# A nanobody at a strand and helix of adenylate cyclase

A glutamine on a helix of adenylate cyclase stands at the centre of this binding site, where two loops of a nanobody meet it. The structures and binding effects described here are computed estimates that only experiments could confirm.

Target sequence: MLENANAVPVFAATYKGSVPLDTGRPQADIQSDFFRSQEAAELHLRLLAIEQGFNLVVQRRYESRQQKDGKYIHKVWGATGQAGQRLD

Starting nanobody: QVQLVESGGGLVQAGGSLRLSCAASGRTAGILVVGWFRQAQGKEREFVATIGMRVIIIYYTNSVKGRFTISRDDATNTVYLQMNSLKPEDTAIYYCAATERRLTAFDQTPEEFAYWGQGTQVTVSS

Predicted structure:
């Protein structure tokens, strides 16, 4: 497990303050796989950002789906966001 | 041994929309990135949008952000480019391209892509 992933700040799309995104440098739109928890989906976003060389995620949103396993239904979560670089 | 076939090009008025499709066939399992490039008359081929095939990581060139959307349909092995709010400056031959290389933000160049479609013309009238 990469300890650096936990250090990547994530700002929700609902965050009302200033985000420290450097808009002069490249950005990527990223989407996690679906997991049993929101926390796992967000961690996956952090890993995707790190893999691409980014250190910040903004505009994070959650998406839920129902997943059927025979007779049972459980909720799974994905996350989306924009990966980029923090302002210096 | 990867074949890419584009469709959906045509003539459209400024402000209009088009949807390009890129169907991939052959040995596609190793493809990591698929994308769209375009070449206007007298200019070099330029990056437009790319999407990761194992995980969804999407890049756009700045001039199309907010107007173009790249997406994929894994069931049909097809990548789409939805082009909205088209401008005459978007007039070009649009090419689908694919690569087995891992790319970053700085590697969205034609030299990194090994497989190319034949291209489809998009013409945006004034």
């Amino acid at each position: 497990m990469l300890e650096n992933a936990n250090a990547v700040p994530v700002f929700a799309a609902t965050y009302k303050g200033s985000v420290p995104l450097d808009t002069g440098r490249p950005q990527a739109d990223i989407q996690s796989d679906f997991f049993r928890s929101q926390e796992a989906a967000e961690l996956h976003l952090r890993l995707l950002a790190i893999e691409q060389g980014f250190n910040l995620v903004v505009q994070r949103r959650y998406e839920s789906r129902q997943q059927k396993d025979g007779k049972y239904i459980h909720k799974v979560w994905g996350a989306t966001g924009q990966a980029g670089q923090r302002l210096d | 041994q990867v074949q890419l076939v584009e469709s959906g090009g045509g003539l459209v008025q400024a402000g209009g929309s088009l949807r390009l499709s890129c169907a991939a066939s052959g040995r596609t399992a190793g493809i990591l990135v698929v994308g769209w490039f375009r070449q206007a008359q007298g200019k070099e081929r330029e990056f437009v949008a790319t999407i990761g095939m194992r995980v969804i990581i999407i890049y756009y060139t700045n001039s199309v952000k907010g107007r173009f959307t790249i997406s994929r349909d894994d069931a049909t092995n097809t990548v789409y480019l939805q082009m909205n709010s088209l401008k005459p400056e978007d007039t070009a031959i649009y090419y689908c391209a694919a690569t087995e290389r891992r790319l970053t933000a700085f590697d969205q160049t034609p030299e990194e892509f090994a497989y190319w479609g034949q291209g489809t013309q998009v013409t945006v009238s004034s």

Numbering is sequential along each chain and follows no antibody scheme. The central glutamine, target Gln52, shares its helix with Leu48 and Glu51. Beside it lie a target strand, Ala28 to Gln31, and loops carrying Arg25, Pro26, Gln27 and Phe54. The binder's CDR2 pairs with the strand through backbone hydrogen bonds and rests against the helix, while CDR3 reaches Pro26 and Gln52.

## The CDR2 strand and the CDR3 loop

The first mutant changes binder Ile56 to Leu, Thr104 to Val and Phe106 to Leu. Ile56 lies against target Gln31 and pairs with its backbone, Thr104 grazes target Gln52, and Phe106 rests on target Pro26. Applied to this binder, the set is predicted to be strongly detrimental to binding. No reliable pose emerges, and the effects of the three changes cannot be separated.

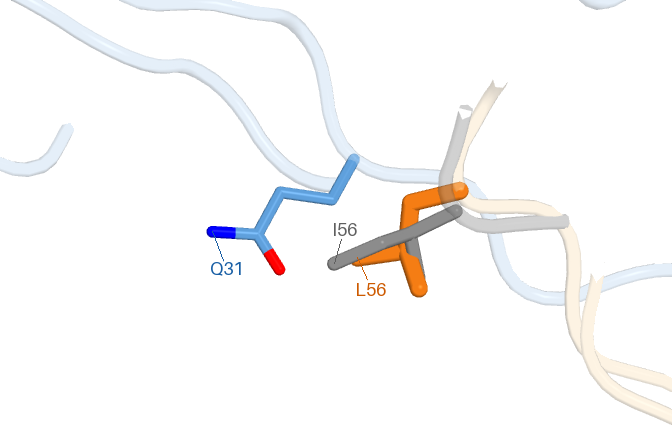
Ile56 to Leu near target Gln31, overlaid on the earlier pose, with the old side chain gray, the new one orange and target residues blue. Only one of the repeated predictions is pictured each time, with dashes for its possible hydrogen bonds; the text goes by what most predictions agree on, which may be fewer bonds.

Binder Phe106, the ring on target Pro26, changes to Tyr. Predicted binding is better than that of the starting design, and this mutant becomes the best design so far. Tyrosine keeps the contact, an aromatic face being a natural partner for proline. Its hydroxyl may suit a partly exposed position, but no new contact explains the gain.

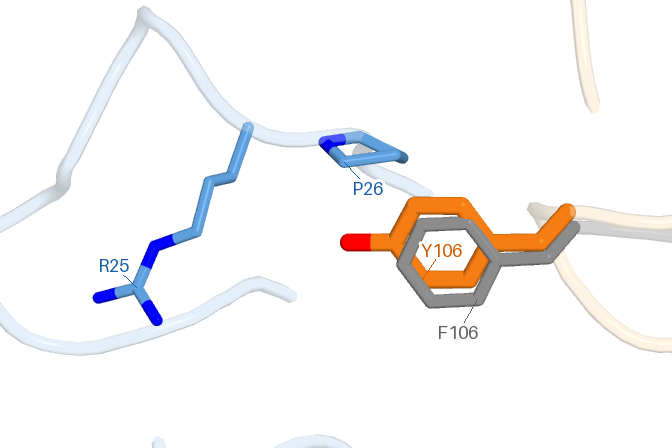
Phe106 to Tyr beside target Arg25 and Pro26.

Binder Tyr59 to Phe, Leu103 to Phe and Tyr106 to Phe come together. Tyr59 touches target Gln27, Ala28, Gln52 and Phe54 and hydrogen-bonds to Gln52. The Leu103 backbone also bonds to Gln52, and Tyr106 covers Pro26. The prediction: a far worse binder, with no dependable pose. Losing the Tyr59 hydroxyl may contribute, although it is not tested alone.

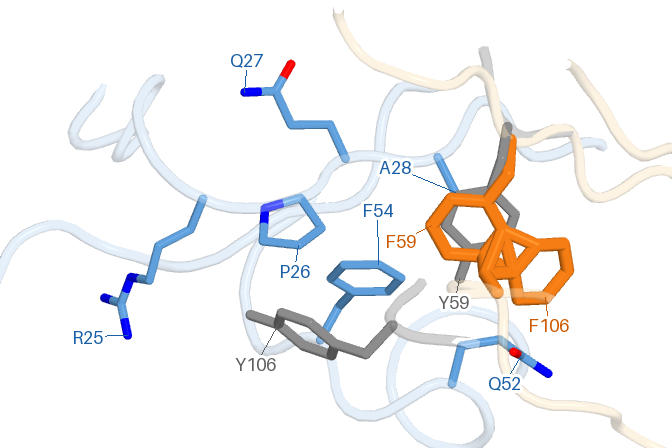
Tyr59 to Phe and Tyr106 to Phe among target Pro26, Gln27, Ala28, Gln52 and Phe54.

## CDR1 and the strand contact at Gln31

In the binder's CDR1, Ala29, which has no lasting target contact, changes to Phe. The change is predicted to be neutral for binding and is not kept. The ring finds no steady partner either, which probably explains the indifference. Elsewhere, binder Ile58 stops resting against target Asp29, at no evident cost.

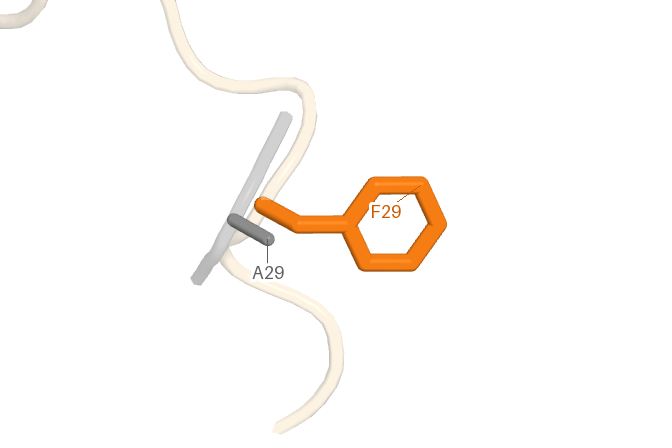
Ala29 to Phe, with no target residue close enough to draw.

Binder Ile56, paired with target Gln31, now changes to Leu alone. Modelled binding is far worse than that of the best design so far. Leucine retains both the backbone bond and the packing, and the lost contact between binder Ile58 and target Asp29 also disappears in the neutral CDR1 mutant. Contacts therefore do not explain the drop. Isoleucine, branched at its beta carbon, may better support the extended backbone needed for strand pairing.

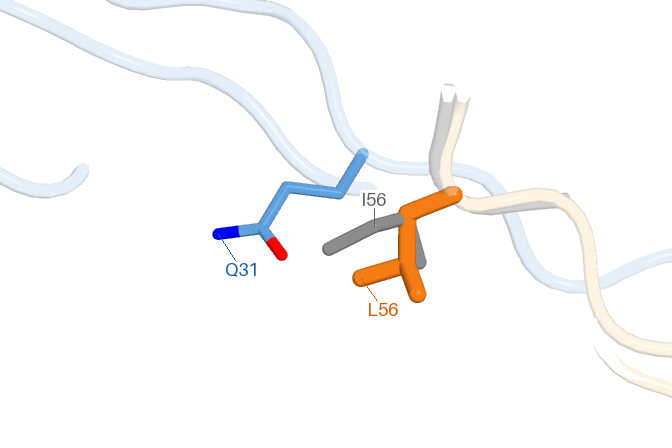
Ile56 to Leu against target Gln31.

## The surface around Gln52 and Phe54

The next mutant changes binder Gly52 to Ser, Arg54 to Lys and Ala105 to Pro. The first two have no steady target contact, while Ala105 touches target Pro26. The computed result: a better binder, and all three changes are carried forward. Pro105 reaches target Phe54 as well as Pro26, while Ser52 and Lys54 still lack stable contacts. Binder Ile58 loses its packing on target Asp29, and Leu103 its backbone bond to target Gln52. Proline may fill the nonpolar surface and stiffen CDR3, but the gain belongs to the group.

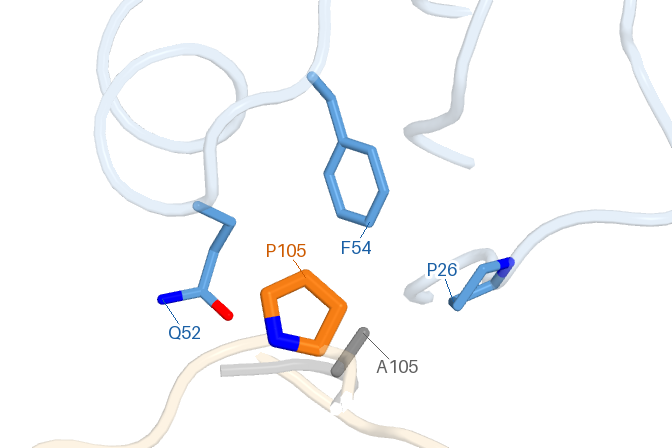
Ala105 to Pro beside target Pro26, Gln52 and Phe54.

Binder Ile56 to Val, Ile58 to Lys and Tyr59 to Ser alter the residues paired with target Gln31 and Asp29 and the ring beside target Gln52. Applied together, they are predicted to be highly detrimental. The model finds no convincing pose. Serine cannot cover the tyrosine's surface, and lysine favors strands less than isoleucine does, so several losses may combine.

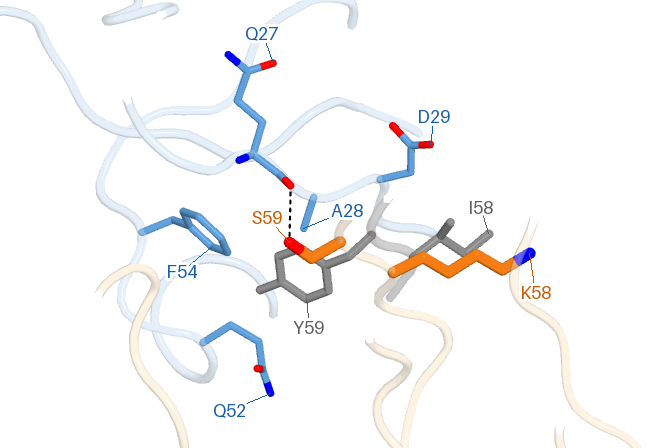
Tyr59 to Ser and Ile58 to Lys near target Gln27, Ala28, Asp29, Gln52 and Phe54.

Binder Leu103, now only brushing target Gln52, changes to Phe. Binding is expected to be worse than that of the best design so far. The backbone bond to Gln52 returns, but the larger ring gains no packing partner. The contacts leave the decline unexplained, and restoring this bond is evidently not enough for a gain.

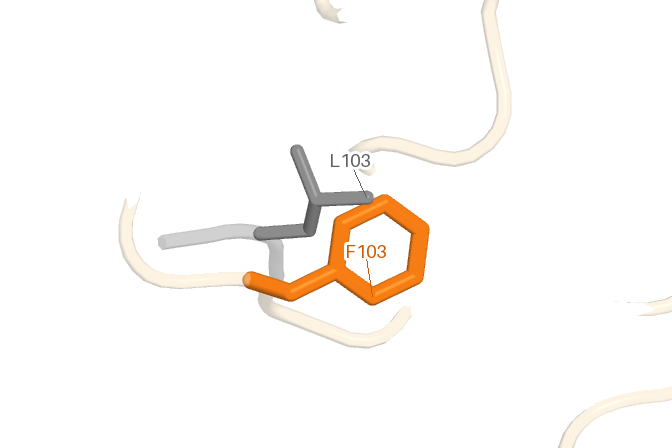
Leu103 to Phe, with no target residue near enough to show.

Binder Tyr59 to Trp, Leu103 to Lys and Pro105 to Phe replace two residues that contact target Phe54 and one that skims Gln52. The prediction: a much worse binder. No pose is trustworthy. Two enlarged rings might crowd the same surface, though no single change can be blamed.

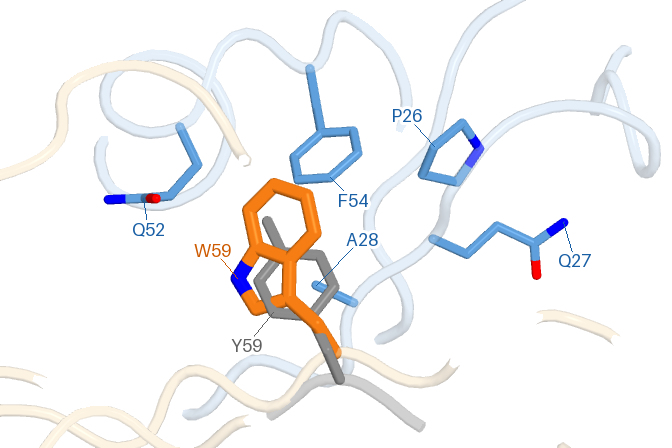
Tyr59 to Trp among target Pro26, Gln27, Ala28, Gln52 and Phe54.

Binder Tyr59, spanning target Gln27, Ala28, Gln52 and Phe54, changes to Met alone. This is predicted to be severely detrimental to binding. Methionine touches only Ala28 and loses the hydrogen bond to Gln52, and a new bond from binder Lys65 to target Gln27 does not compensate. The site appears to need the broad ring and polar tip of tyrosine, which a flexible nonpolar chain cannot supply.

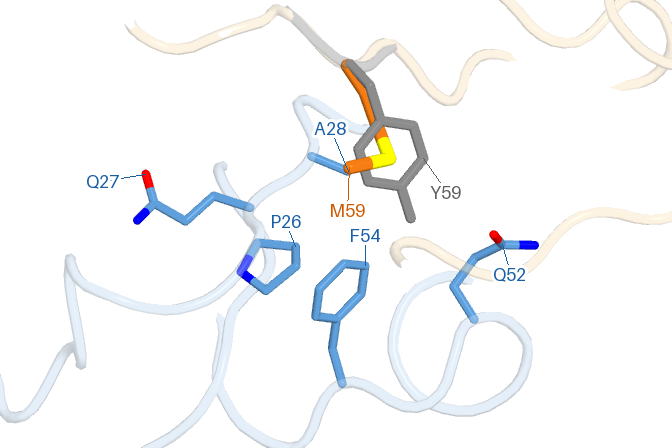
Tyr59 to Met among target Pro26, Gln27, Ala28, Gln52 and Phe54.

Binder Pro105, seated on target Pro26 and Phe54, changes to Asn. Computed binding falls far below that of the best design so far. Asparagine keeps Phe54 and gains a backbone bond to target Gln52, but loses Pro26. Binder Lys65 and Leu103 also gain bonds, to target Gln27 and Gln52 respectively. Nonpolar contact with Pro26, and perhaps proline's rigidity, seems to matter more than these added bonds.

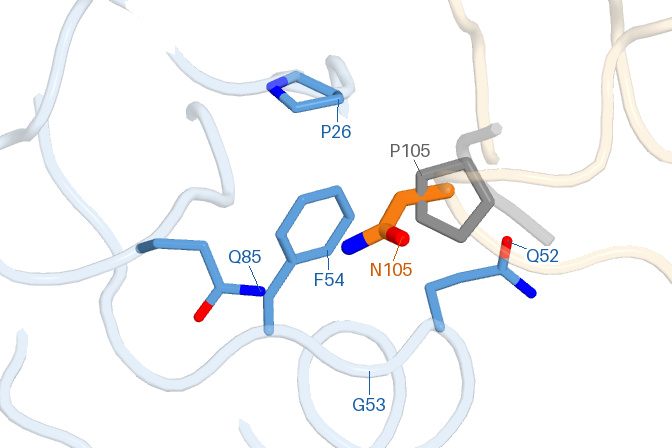
Pro105 to Asn near target Pro26, Gln52, Gly53 and Phe54.

## The helix face, the strand and the Pro26 loop

Binder Val55 to Tyr, Ile57 to His and Ile58 to Asp affect contacts with target Leu48, with Ile30 and Gln52, and with the Asp29 backbone, respectively. The modelled outcome: a far worse binder, lacking a credible pose. Larger or more polar groups may fit poorly against Leu48 and Ile30, and the new aspartate could repel target Asp29.

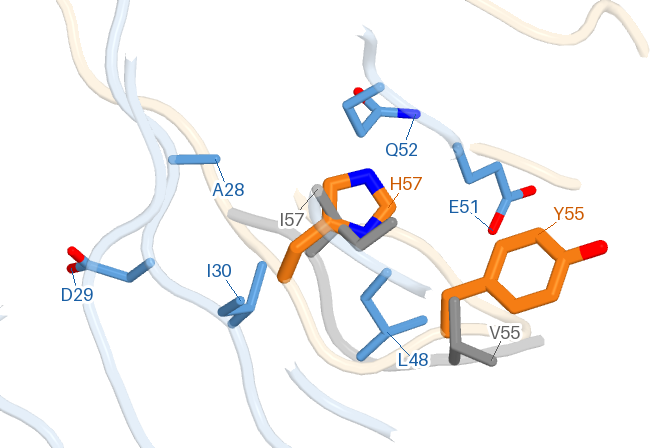
Ile57 to His and Val55 to Tyr, overlaid on the earlier pose near target Ile30, Leu48, Glu51 and Gln52.

Binder Ile58 to Tyr, Leu103 to Tyr and Tyr106 to Gly replace the partner of target Asp29, a marginal contact with Gln52 and the ring on Pro26. The combination is predicted to be strongly detrimental. The nanobody adopts a different pose, in which Tyr58 lies against target Asn6 and makes a backbone hydrogen bond with it. Tyr103 just reaches target Leu43 and Leu47, and Gly106 grazes Ala40. These sparse contacts seem a poor substitute for the original site.

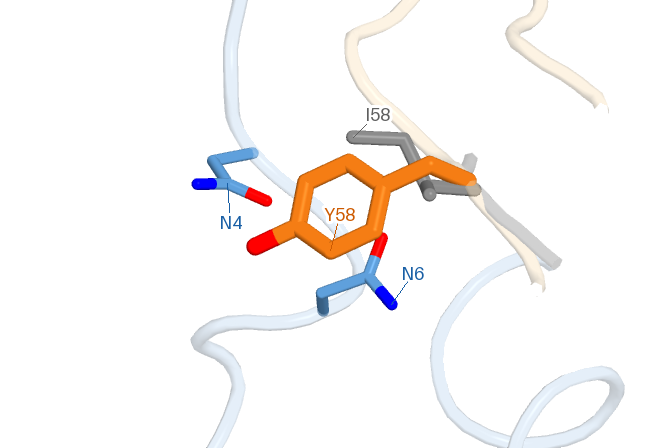
Ile58 to Tyr near target Asn4 and Asn6, with the old binder overlaid on the new pose.

Binder Tyr106, on target Pro26, reverts to Phe alone. Predicted binding is worse than that of the best design so far. The ring still covers Pro26, and binder Ile58 regains its packing on target Asp29. Tyrosine is thus preferred in two backgrounds, which points to its hydroxyl, although the contacts do not reveal how it helps.

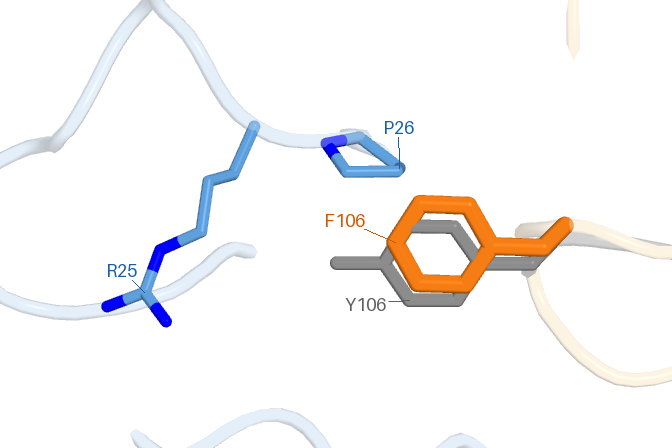
Tyr106 to Phe beside target Arg25 and Pro26.

Binder Ile57 to Thr, Tyr59 to Arg and Tyr106 to His change the residues lying on target Ile30, between Gln27 and Phe54, and on Pro26. The expected result: a much worse binder. The model cannot place it with confidence. Adding polarity or charge at three packing positions probably undermines their fit.

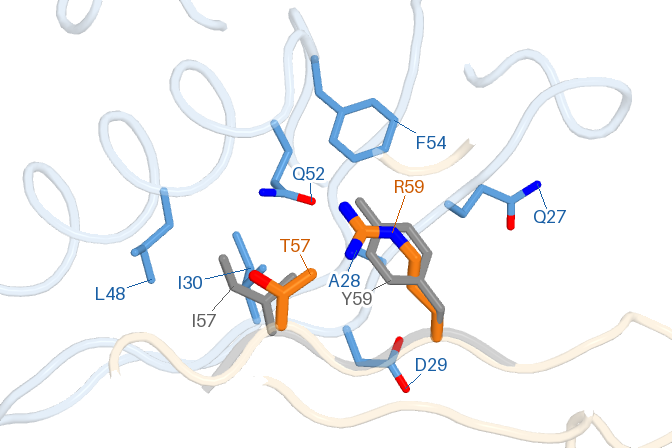
Ile57 to Thr and Tyr59 to Arg, overlaid on the earlier pose near target Gln27, Ile30, Gln52 and Phe54.

At the same binder positions, Ile57 changes to Leu, Tyr59 to Thr and Tyr106 to Asn, again altering contacts with target Ile30, Gln52 and Pro26. These changes are predicted to be highly detrimental, and no reliable pose results. Leucine preserves nonpolar character, but the removal of both aromatic rings prevents any judgment of its own effect.

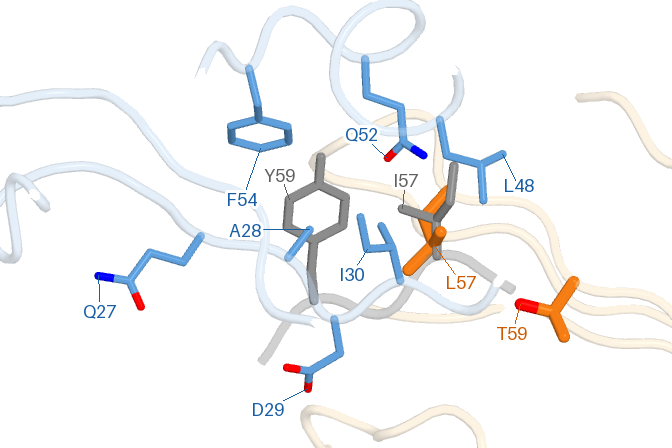
Ile57 to Leu and Tyr59 to Thr near target Gln27, Ile30, Gln52 and Phe54.

Binder Ile58 to Ser, Leu103 to Pro and Tyr106 to Leu replace the residues at target Asp29, Gln52 and Pro26, respectively. Modelled binding is far worse than that of the best design so far, with no settled pose. Serine may weaken the strand and proline may distort CDR3, while leucine offers Pro26 no aromatic face.

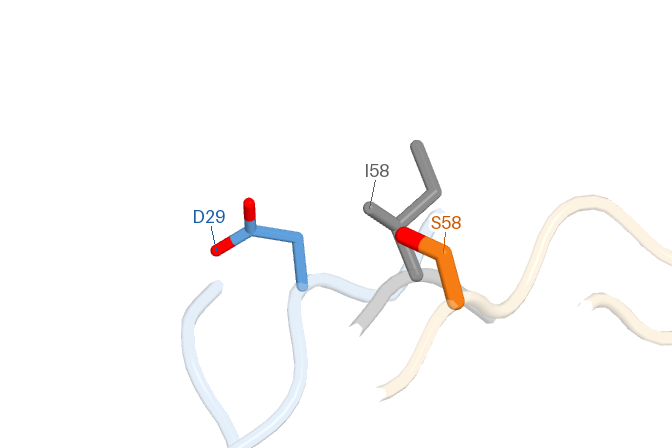
Ile58 to Ser beside target Asp29.

Binder Pro105, in contact with target Pro26 and Phe54, changes to Tyr. The prediction: a worse binder. Tyrosine retains both contacts, adds target Gly53 and hydrogen-bonds to Gln85, while binder Leu103 recovers its backbone bond to target Gln52. Keeping Pro26 may explain why the loss is smaller than with asparagine. Both replacements suggest that proline's compact, rigid shape is worth more than extra contacts.

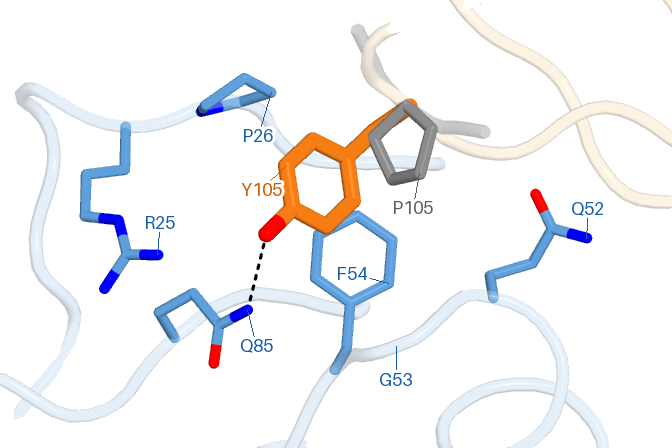
Pro105 to Tyr among target Pro26, Gln52, Gly53, Phe54 and Gln85.

## The complete interface

The best design overall carries Gly52 to Ser, Arg54 to Lys, Ala105 to Pro and Phe106 to Tyr. It is predicted to bind far better than the starting nanobody, with a confidently modelled interface.

Final nanobody: QVQLVESGGGLVQAGGSLRLSCAASGRTAGILVVGWFRQAQGKEREFVATISMKVIIIYYTNSVKGRFTISRDDATNTVYLQMNSLKPEDTAIYYCAATERRLTPYDQTPEEFAYWGQGTQVTVSS

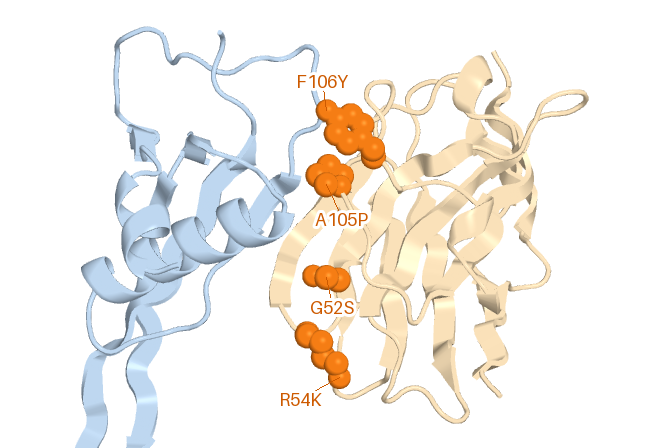
The whole final complex, with the target pale blue, the binder pale orange and side chains that differ from the start as orange spheres.

The predictions favor a nonpolar, beta-branched CDR2 strand. Binder Ile56 and Ile58 pair with target Gln31 and Asp29, while Val55 and Ile57 cover target Leu48 and Ile30. Only Ile56 among these is tested alone, and there even leucine is costly. Binder position 59 favors tyrosine, whose ring spans target Gln27, Ala28 and Phe54 and which hydrogen-bonds to Gln52. In CDR3, the predictions favor a compact proline at 105 against target Pro26 and Phe54, and tyrosine over phenylalanine at 106 against Pro26.

They disfavor replacing Tyr59, enlarging Leu103 to phenylalanine, and putting a polar or bulky residue at 105, even when this adds hydrogen bonds. Polar substitutions along the CDR2 strand also look unpromising, although that evidence comes only from combined changes.